Student: The target is ribosomal protein S17 from Acrasis kona, possibly just one domain of it: MTNQRTSLIGRTLNILYKNYRGVVEKRRITIMSTFEGKTEYHPTHQQFIKAHYHERNDTRDFAVDDIIQFEFEEE

The starting nanobody is: QVQLVESGGGLVQPGRSLRLSCAASGYTITNSYLAWYRQAPGKQRELVASILLLTKITYADSVKGRFTISRDNGKNTVYLQMNSLKPEDTAVYYCNVNDRDYWGQGTQVTVSS

Structure prediction before any mutation:
């Protein structure tokens, strides 16, 4: 039996996400960290998930406010 | 050990309000998925309200405009303010952290004349 988790790090979400062009697509992401701040495309202070983006096999920052729907993937 | 302790349930008349609390220990709730679920007799447990991380709040359609989920990070506590209660809200209410990782034992809410 593995140790109980104490954070969301490593959890995988299936999200319905609206990108900067307004395009809505489903994405599979595994949470690496969270932060608050601003980015080039998000000039207001807000929350982000830094995650592994499985479909593109890279690391991306996802604005929490742009997540339309989400479901935790079963492990 | 992570523990979640719900409180604030009870028997109330329709149209009244209750405030549920979920005090967490052994786990800091700030970077979490926080949720309230409920289960009525003979029914499946259903999501009532959730907060993903700091700001992403979701409500079941049946409670929108009547219930408010919130939290106090200083007290490591999650709340559910339940207004305009209806008999259909009768259920055991469960606090949940990080989707299926940690559950409270539940608090009974009964809305009846």

How does it sit?

Tutor: Every structure and binding change here is a computed prediction, not an observation. Numbering is sequential along each chain, without an antibody scheme. The binder's Tyr33 in CDR1 and Leu52 and Leu53 in CDR2 cover a hydrophobic surface that includes target Leu8, Ile49, Phe70 and Phe72. CDR3 forms salt bridges with target Arg5, Arg11 and Glu74.

Student: What does p.Asn98Glu do in CDR3?

Tutor: Predicted affinity falls. Binder Asn98 rests against target Leu8, whereas glutamate lies against Thr6 and Ser7, hydrogen-bonding to the latter's backbone. Binder Tyr27 and Asn31 lose their hydrogen bonds, so the longer side chain may unsettle CDR1.

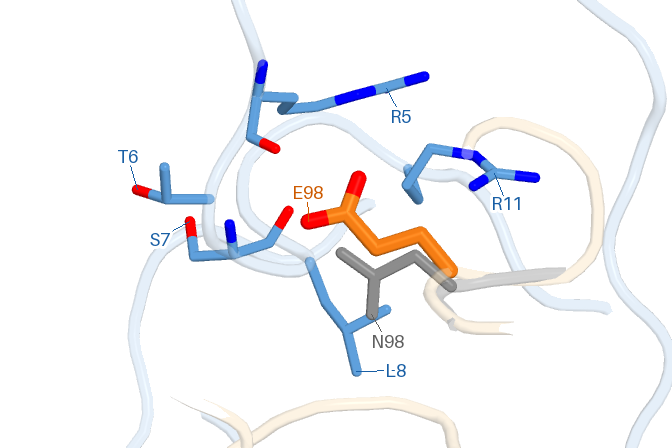
Mutation p.Asn98Glu, old side chain gray and new orange, with target residues including Thr6, Ser7 and Leu8 in blue. In every panel, a dashed line is a polar contact in that particular model; the text goes by what most predictions agree on, which may be fewer bonds.

Student: And p.Tyr102Asp, in the same loop?

Tutor: It comes out ahead in the prediction and becomes the running best. Tyrosine lies against target Arg5 and bonds to its backbone; aspartate forms a salt bridge with it, replacing that of binder Asp101. Charge pairing may help, though binder Arg100 also switches from target Glu74 to Glu75.

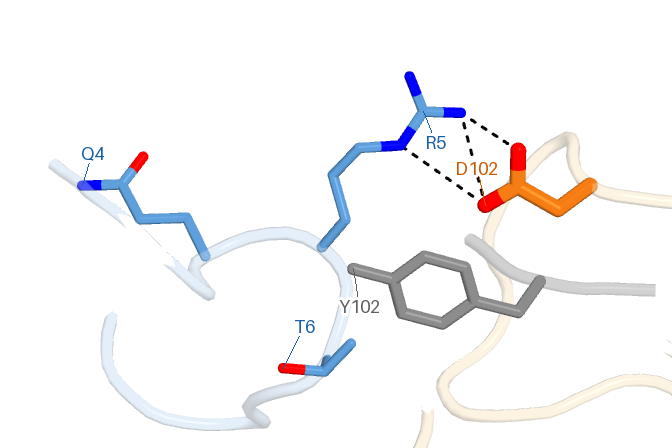
Mutation p.Tyr102Asp beside target Gln4, Arg5 and Thr6.

Student: Keeping Asp102, what about p.Tyr33Leu, p.Lys56Trp, p.Asn98Met and p.Asp101Gln?

Tutor: The calculation strongly disfavors this candidate and cannot place it reliably. Beforehand, binder Tyr33 meets target Phe70 and Phe72, while binder Lys56 and Asn98 hydrogen-bond to the target backbone. Losing that ring or those polar groups could matter, but no mutation is isolated.

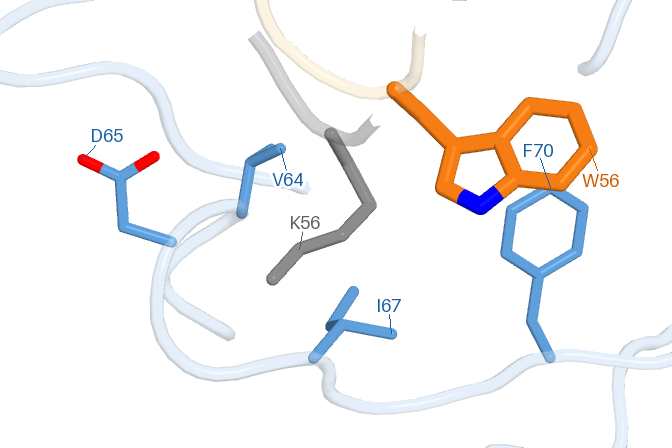
Mutation p.Lys56Trp near target Val64, Ile67 and Phe70.

Student: How about p.Gly26Ala, p.Tyr27Phe, p.Leu52Tyr and p.Leu53Val?

Tutor: Predicted affinity falls sharply, with no dependable pose. In the running best, Leu52 contacts target Phe70, and binder Leu53 nestles among target Leu8, Thr34, Gln47 and Ile49. Reshaping both leucines may spoil that fit, although the CDR1 changes could contribute.

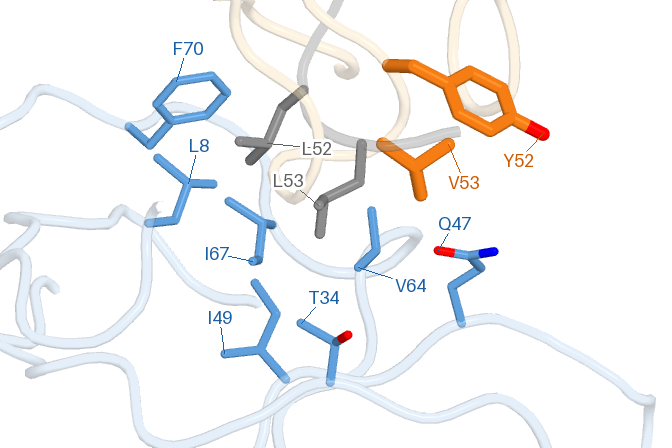
Mutations p.Leu53Val and p.Leu52Tyr with target Leu8, Ile49 and Phe70.

Student: What does reversing a CDR3 charge with p.Asp99Arg do?

Tutor: It comes out behind in the prediction. The residue stays against target Phe72 but trades a salt bridge with Arg11 for one with Glu74. Binder Arg100 loses its contacts with target Arg11 and Glu75, which may outweigh the new pairing.

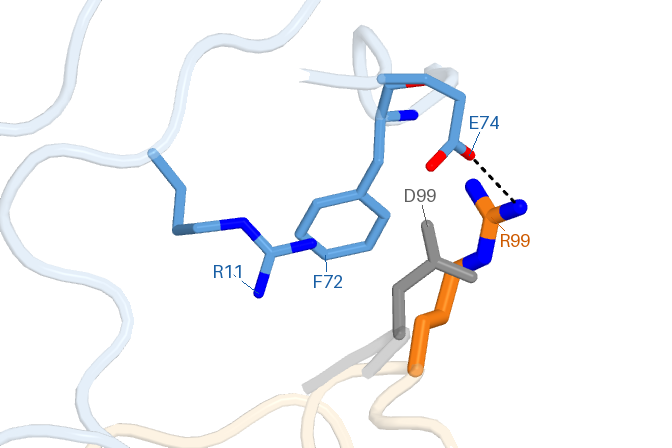
Mutation p.Asp99Arg among target Arg11, Phe72 and Glu74.

Student: And p.Leu53Ala in CDR2?

Tutor: The calculation disfavors it. Leucine spans target Leu8, Thr34, Gln47 and Ile49, while alanine only grazes Thr34, probably leaving that hollow underfilled. Binder Thr55 also loses its hydrogen bond to target Asp65.

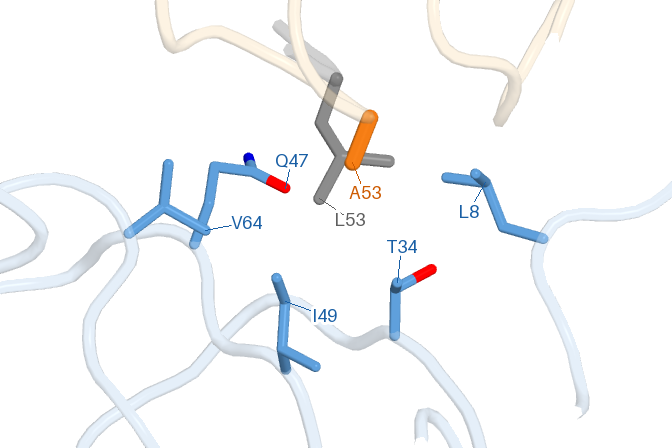
Mutation p.Leu53Ala facing target Leu8, Thr34, Gln47 and Ile49.

Student: What comes of p.Tyr27Pro, p.Ser32Arg, p.Leu52Phe and p.Thr55Ala?

Tutor: A large fall in predicted affinity. The original residues touch target Thr6, Leu8, Phe70 and Asp65, but the candidate's placement is uncertain. Proline might distort CDR1, or the larger side chains might crowd the interface.

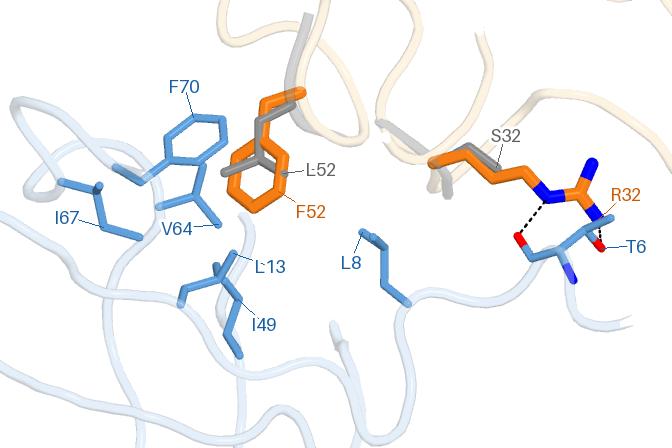
Mutations p.Leu52Phe and p.Ser32Arg near target Thr6, Leu8 and Phe70.

Student: What about p.Leu52Trp alone?

Tutor: It lands far behind in the prediction, without a trustworthy pose. This mutation suffices for the loss, suggesting that the space beside target Phe70 suits leucine but cannot take a broad, rigid ring.

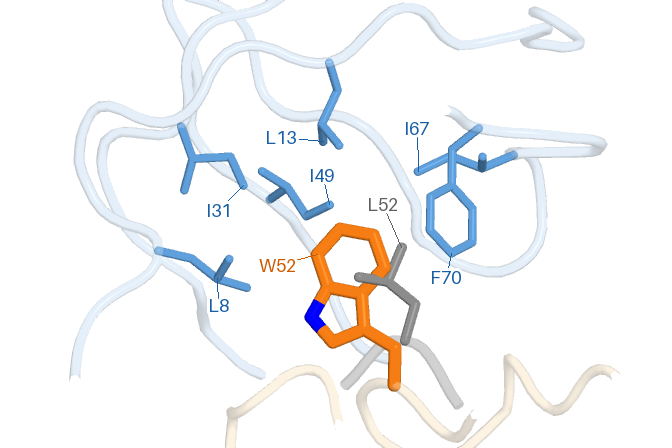
Mutation p.Leu52Trp with target Ile49, Ile67 and Phe70.

Student: And p.Asn98His?

Tutor: Predicted affinity falls. Histidine retains contact with target Leu8 and the backbone bond to Arg11, and also touches Ser7. It lacks asparagine's hydrogen bond to the backbone of target Thr6, which the added packing apparently does not repay.

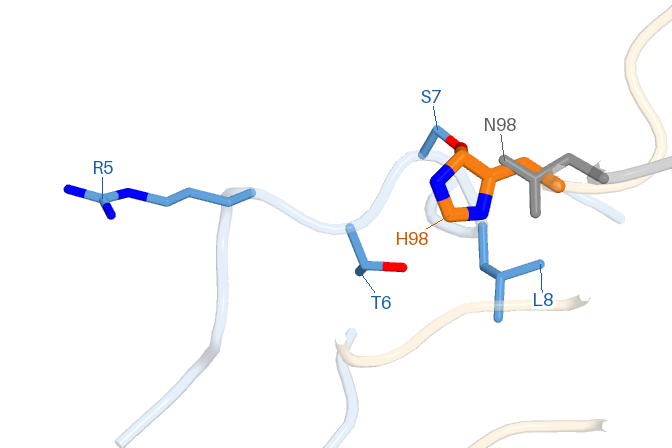
Mutation p.Asn98His beside target Thr6, Ser7 and Leu8.

Student: How do p.Leu54Gly, p.Lys56Arg, p.Thr58Asp and p.Asn98Asp fare?

Tutor: The calculation favors them, and all join Asp102 in the running best. Where lysine bonds to the backbone of target Ile67, arginine's branched tip also reaches Ile68. Binder Gly54 gives up target Gln47, and binder Asp58, like threonine, only brushes target Phe70. Binder Asp98 keeps target Leu8 and Arg11 but loses the Thr6 bond. The arginine is a plausible contributor, though the gain belongs to the group.

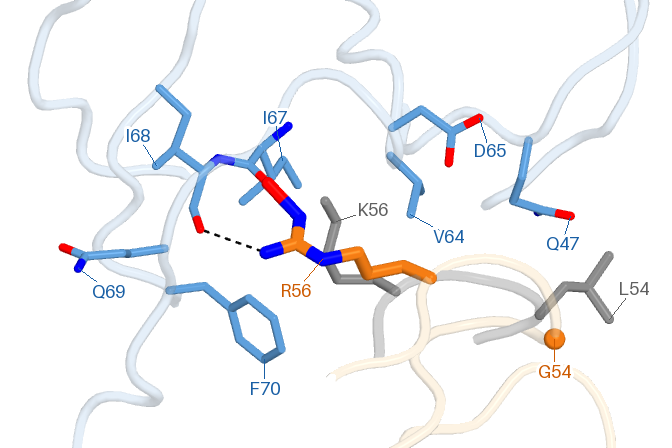
Mutations p.Lys56Arg and p.Leu54Gly with target Gln47, Ile67 and Ile68.

Student: From there, what about p.Gly26Val, p.Thr28Val, p.Leu53Pro and p.Asp98Asn?

Tutor: Predicted affinity falls steeply, and no reliable arrangement emerges. Binder Gly26 and Thr28 hardly meet the target, and Asn98 occurs in earlier well-placed designs. That casts suspicion, without proof, on proline, which removes binder Leu53's bulk and constrains the backbone.

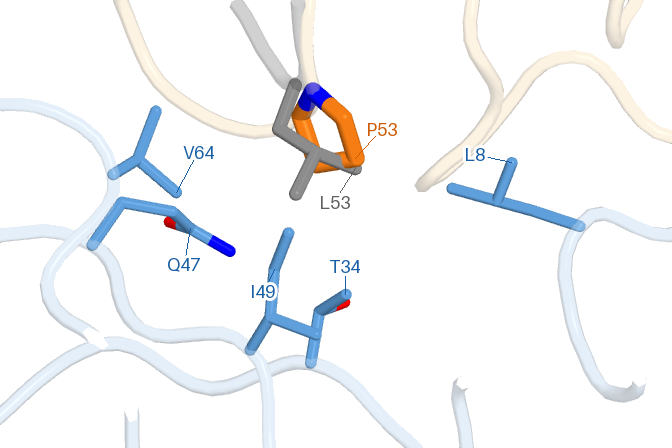
Mutation p.Leu53Pro near target Leu8, Thr34 and Ile49.

Student: And p.Ser32Asn, p.Tyr33Glu, p.Leu52Thr and p.Asp99Gly?

Tutor: This candidate is heavily disfavored by the calculation, and its contacts cannot be read with confidence. Binder Tyr33, Leu52 and Asp99 together cover target Val64, Phe70 and Phe72. Charged or smaller replacements probably cover that oily surface poorly.

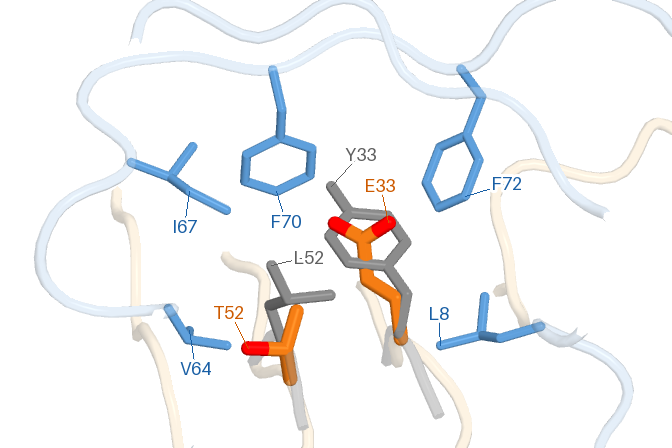
Mutations p.Tyr33Glu and p.Leu52Thr laid onto the earlier pose, with target Val64, Phe70 and Phe72.

Student: What happens with p.Asp99Arg and p.Asp102Tyr together?

Tutor: Predicted affinity rises, and both enter the running best. By this point, neither aspartate retains its salt bridge. Binder Arg99 keeps target Phe72 and adds a backbone hydrogen bond to Arg11, despite their like charges. The restored binder Tyr102 bonds to the backbone of target Arg5. Binder Tyr27 and Arg56 also gain packing against target Ser7 and Phe70, respectively. Earlier comparisons favor aspartate at both positions, so context matters: perhaps it is easier to replace once unpaired.

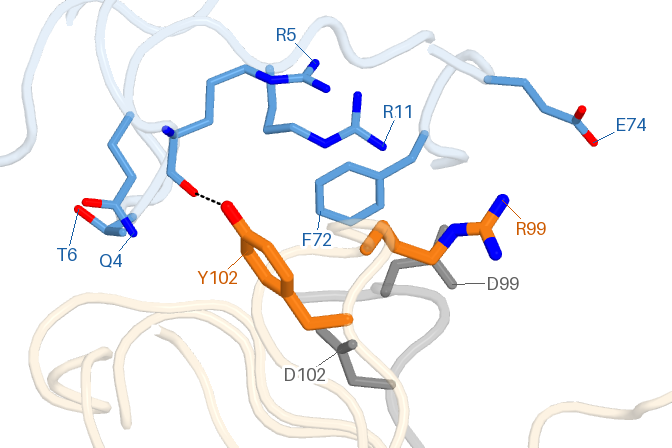
Mutations p.Asp99Arg and p.Asp102Tyr with target Arg5, Arg11 and Phe72.

Student: How about p.Ser32Ala, p.Tyr33Lys, p.Arg99Glu and p.Arg100Phe?

Tutor: They come out far behind in the prediction, with no credible pose. Binder Arg100 in the running best lies against target Arg5 and Arg11, bonds to the backbones of Ser7 and Ile9, and pairs with Glu75. Phenylalanine cannot supply those polar links, and losing binder Tyr33's ring may compound the damage.

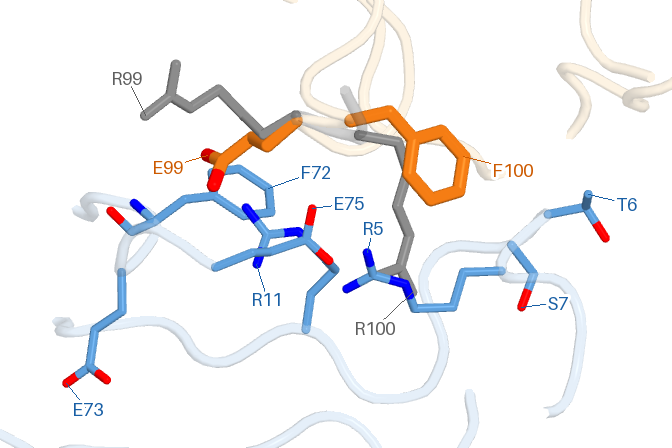
Mutations p.Arg100Phe and p.Arg99Glu laid onto the earlier pose, with target Arg5, Arg11 and Glu75.

Student: And p.Asp98Val with p.Arg100Asp?

Tutor: Predicted affinity falls a long way. Valine keeps the backbone bond to target Arg11 but leaves Leu8 to lean on Arg11 and Phe72. Binder Asp100 merely skims target Thr6. An acid might seem suited to the target's arginines, yet it forms no salt bridge, and the lost hydrogen bonds at both positions probably hurt.

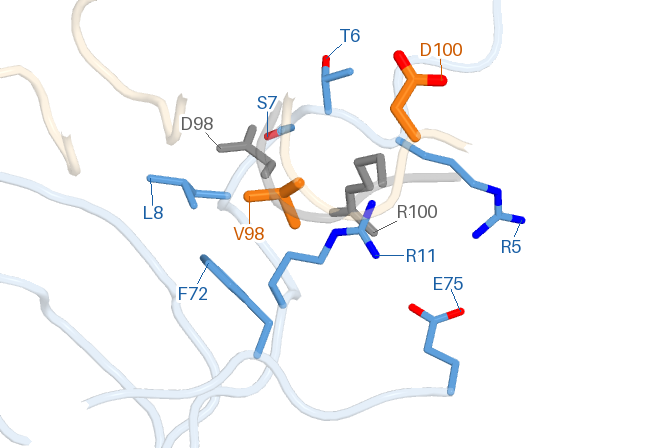
Mutations p.Asp98Val and p.Arg100Asp near target Thr6, Leu8, Arg11 and Glu75.

Student: What of p.Tyr27Arg, p.Asn31Pro, p.Leu53Ser and p.Tyr102Glu?

Tutor: The calculation strongly disfavors them and leaves the pose unresolved. The replaced tyrosines bond to the backbones of target Ser7 and Arg5. Serine is also small and polar for the hollow by target Ile49, consistent with the alanine result, but blame cannot be apportioned.

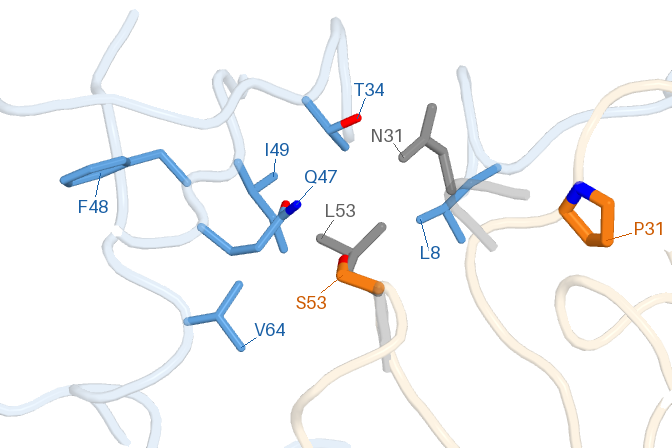
Mutations p.Leu53Ser and p.Asn31Pro laid onto the earlier pose, with target Leu8, Thr34 and Ile49.

Student: How does p.Ser32Ile with p.Tyr102Thr compare?

Tutor: It trails far behind in the prediction. Isoleucine presses on target Leu8, which serine scarcely reaches, while threonine loses the bond to target Arg5. The binder shifts, separating its Leu53 from target Leu8 and breaking its Asp98 backbone bond to target Arg11. The added bulk may displace more useful contacts.

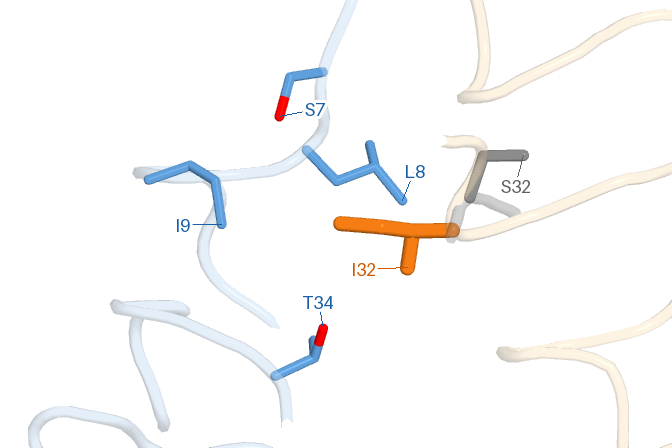
Mutation p.Ser32Ile beside target Ser7, Leu8 and Thr34.

Student: And p.Tyr27Phe, p.Leu52Ala, p.Arg99Gly and p.Tyr102Arg?

Tutor: Predicted affinity falls greatly. Phenylalanine keeps target Thr6 but loses Ser7, plausibly for want of a hydroxyl. Alanine still touches target Phe70, glycine keeps the Arg11 bond but loses Phe72, and binder Arg102 finds no stable partner. A new bond from binder Arg56 to the backbone of target Val64 apparently cannot compensate.

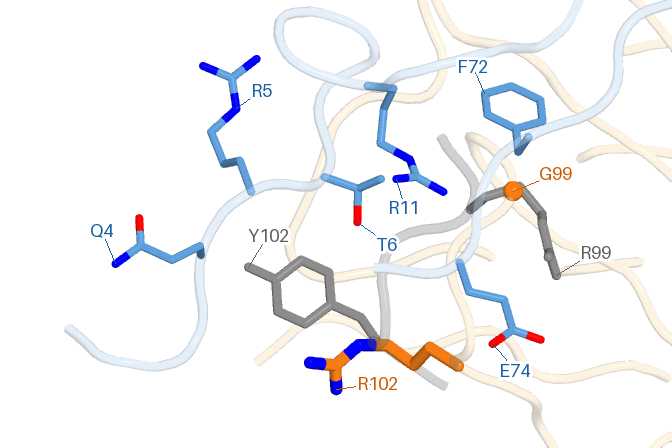
Mutations p.Arg99Gly and p.Tyr102Arg with target Arg5, Arg11 and Phe72.

Student: Which design is best overall?

Tutor: The prediction puts this one far ahead of the start, with a confident interface: QVQLVESGGGLVQPGRSLRLSCAASGYTITNSYLAWYRQAPGKQRELVASILLGTRIDYADSVKGRFTISRDNGKNTVYLQMNSLKPEDTAVYYCNVDRRDYWGQGTQVTVSS

It carries p.Leu54Gly, p.Lys56Arg, p.Thr58Asp, p.Asn98Asp and p.Asp99Arg, with Tyr102 restored.

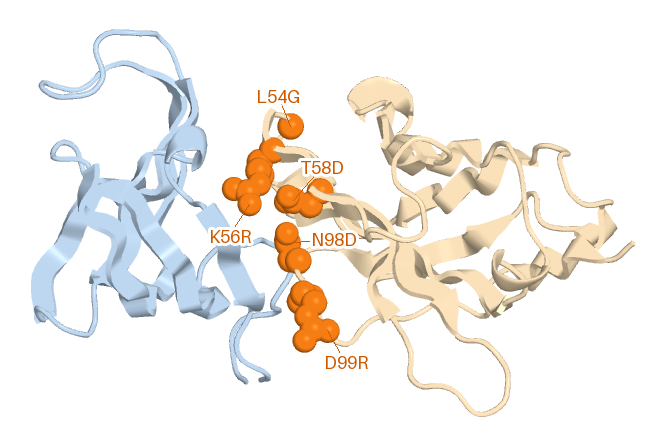
The final complex, target pale blue and binder pale orange, with side chains differing from the start as orange spheres.

Student: So what does this target want from a binder?

Tutor: The predictions favor a fitted hydrophobic center: binder Tyr33 over target Phe70 and Phe72, with leucines at binder positions 52 and 53. Single mutations argue against tryptophan at 52 and alanine at 53, while the case for Tyr33 rests on combined changes.

Around that center, they favor side chains that hydrogen-bond to the target backbone, namely binder Tyr27, Arg56, Asp98, Arg100 and Tyr102. Position 98 seems to want something short and polar, avoiding glutamate or histidine. Candidates that enlarge binder Ser32 or replace Arg100 fare poorly, though always alongside other mutations. At binder positions 99 and 102, the predictions favor aspartate while it pairs with a target arginine, and Arg99 with Tyr102 in the design where those pairings are absent.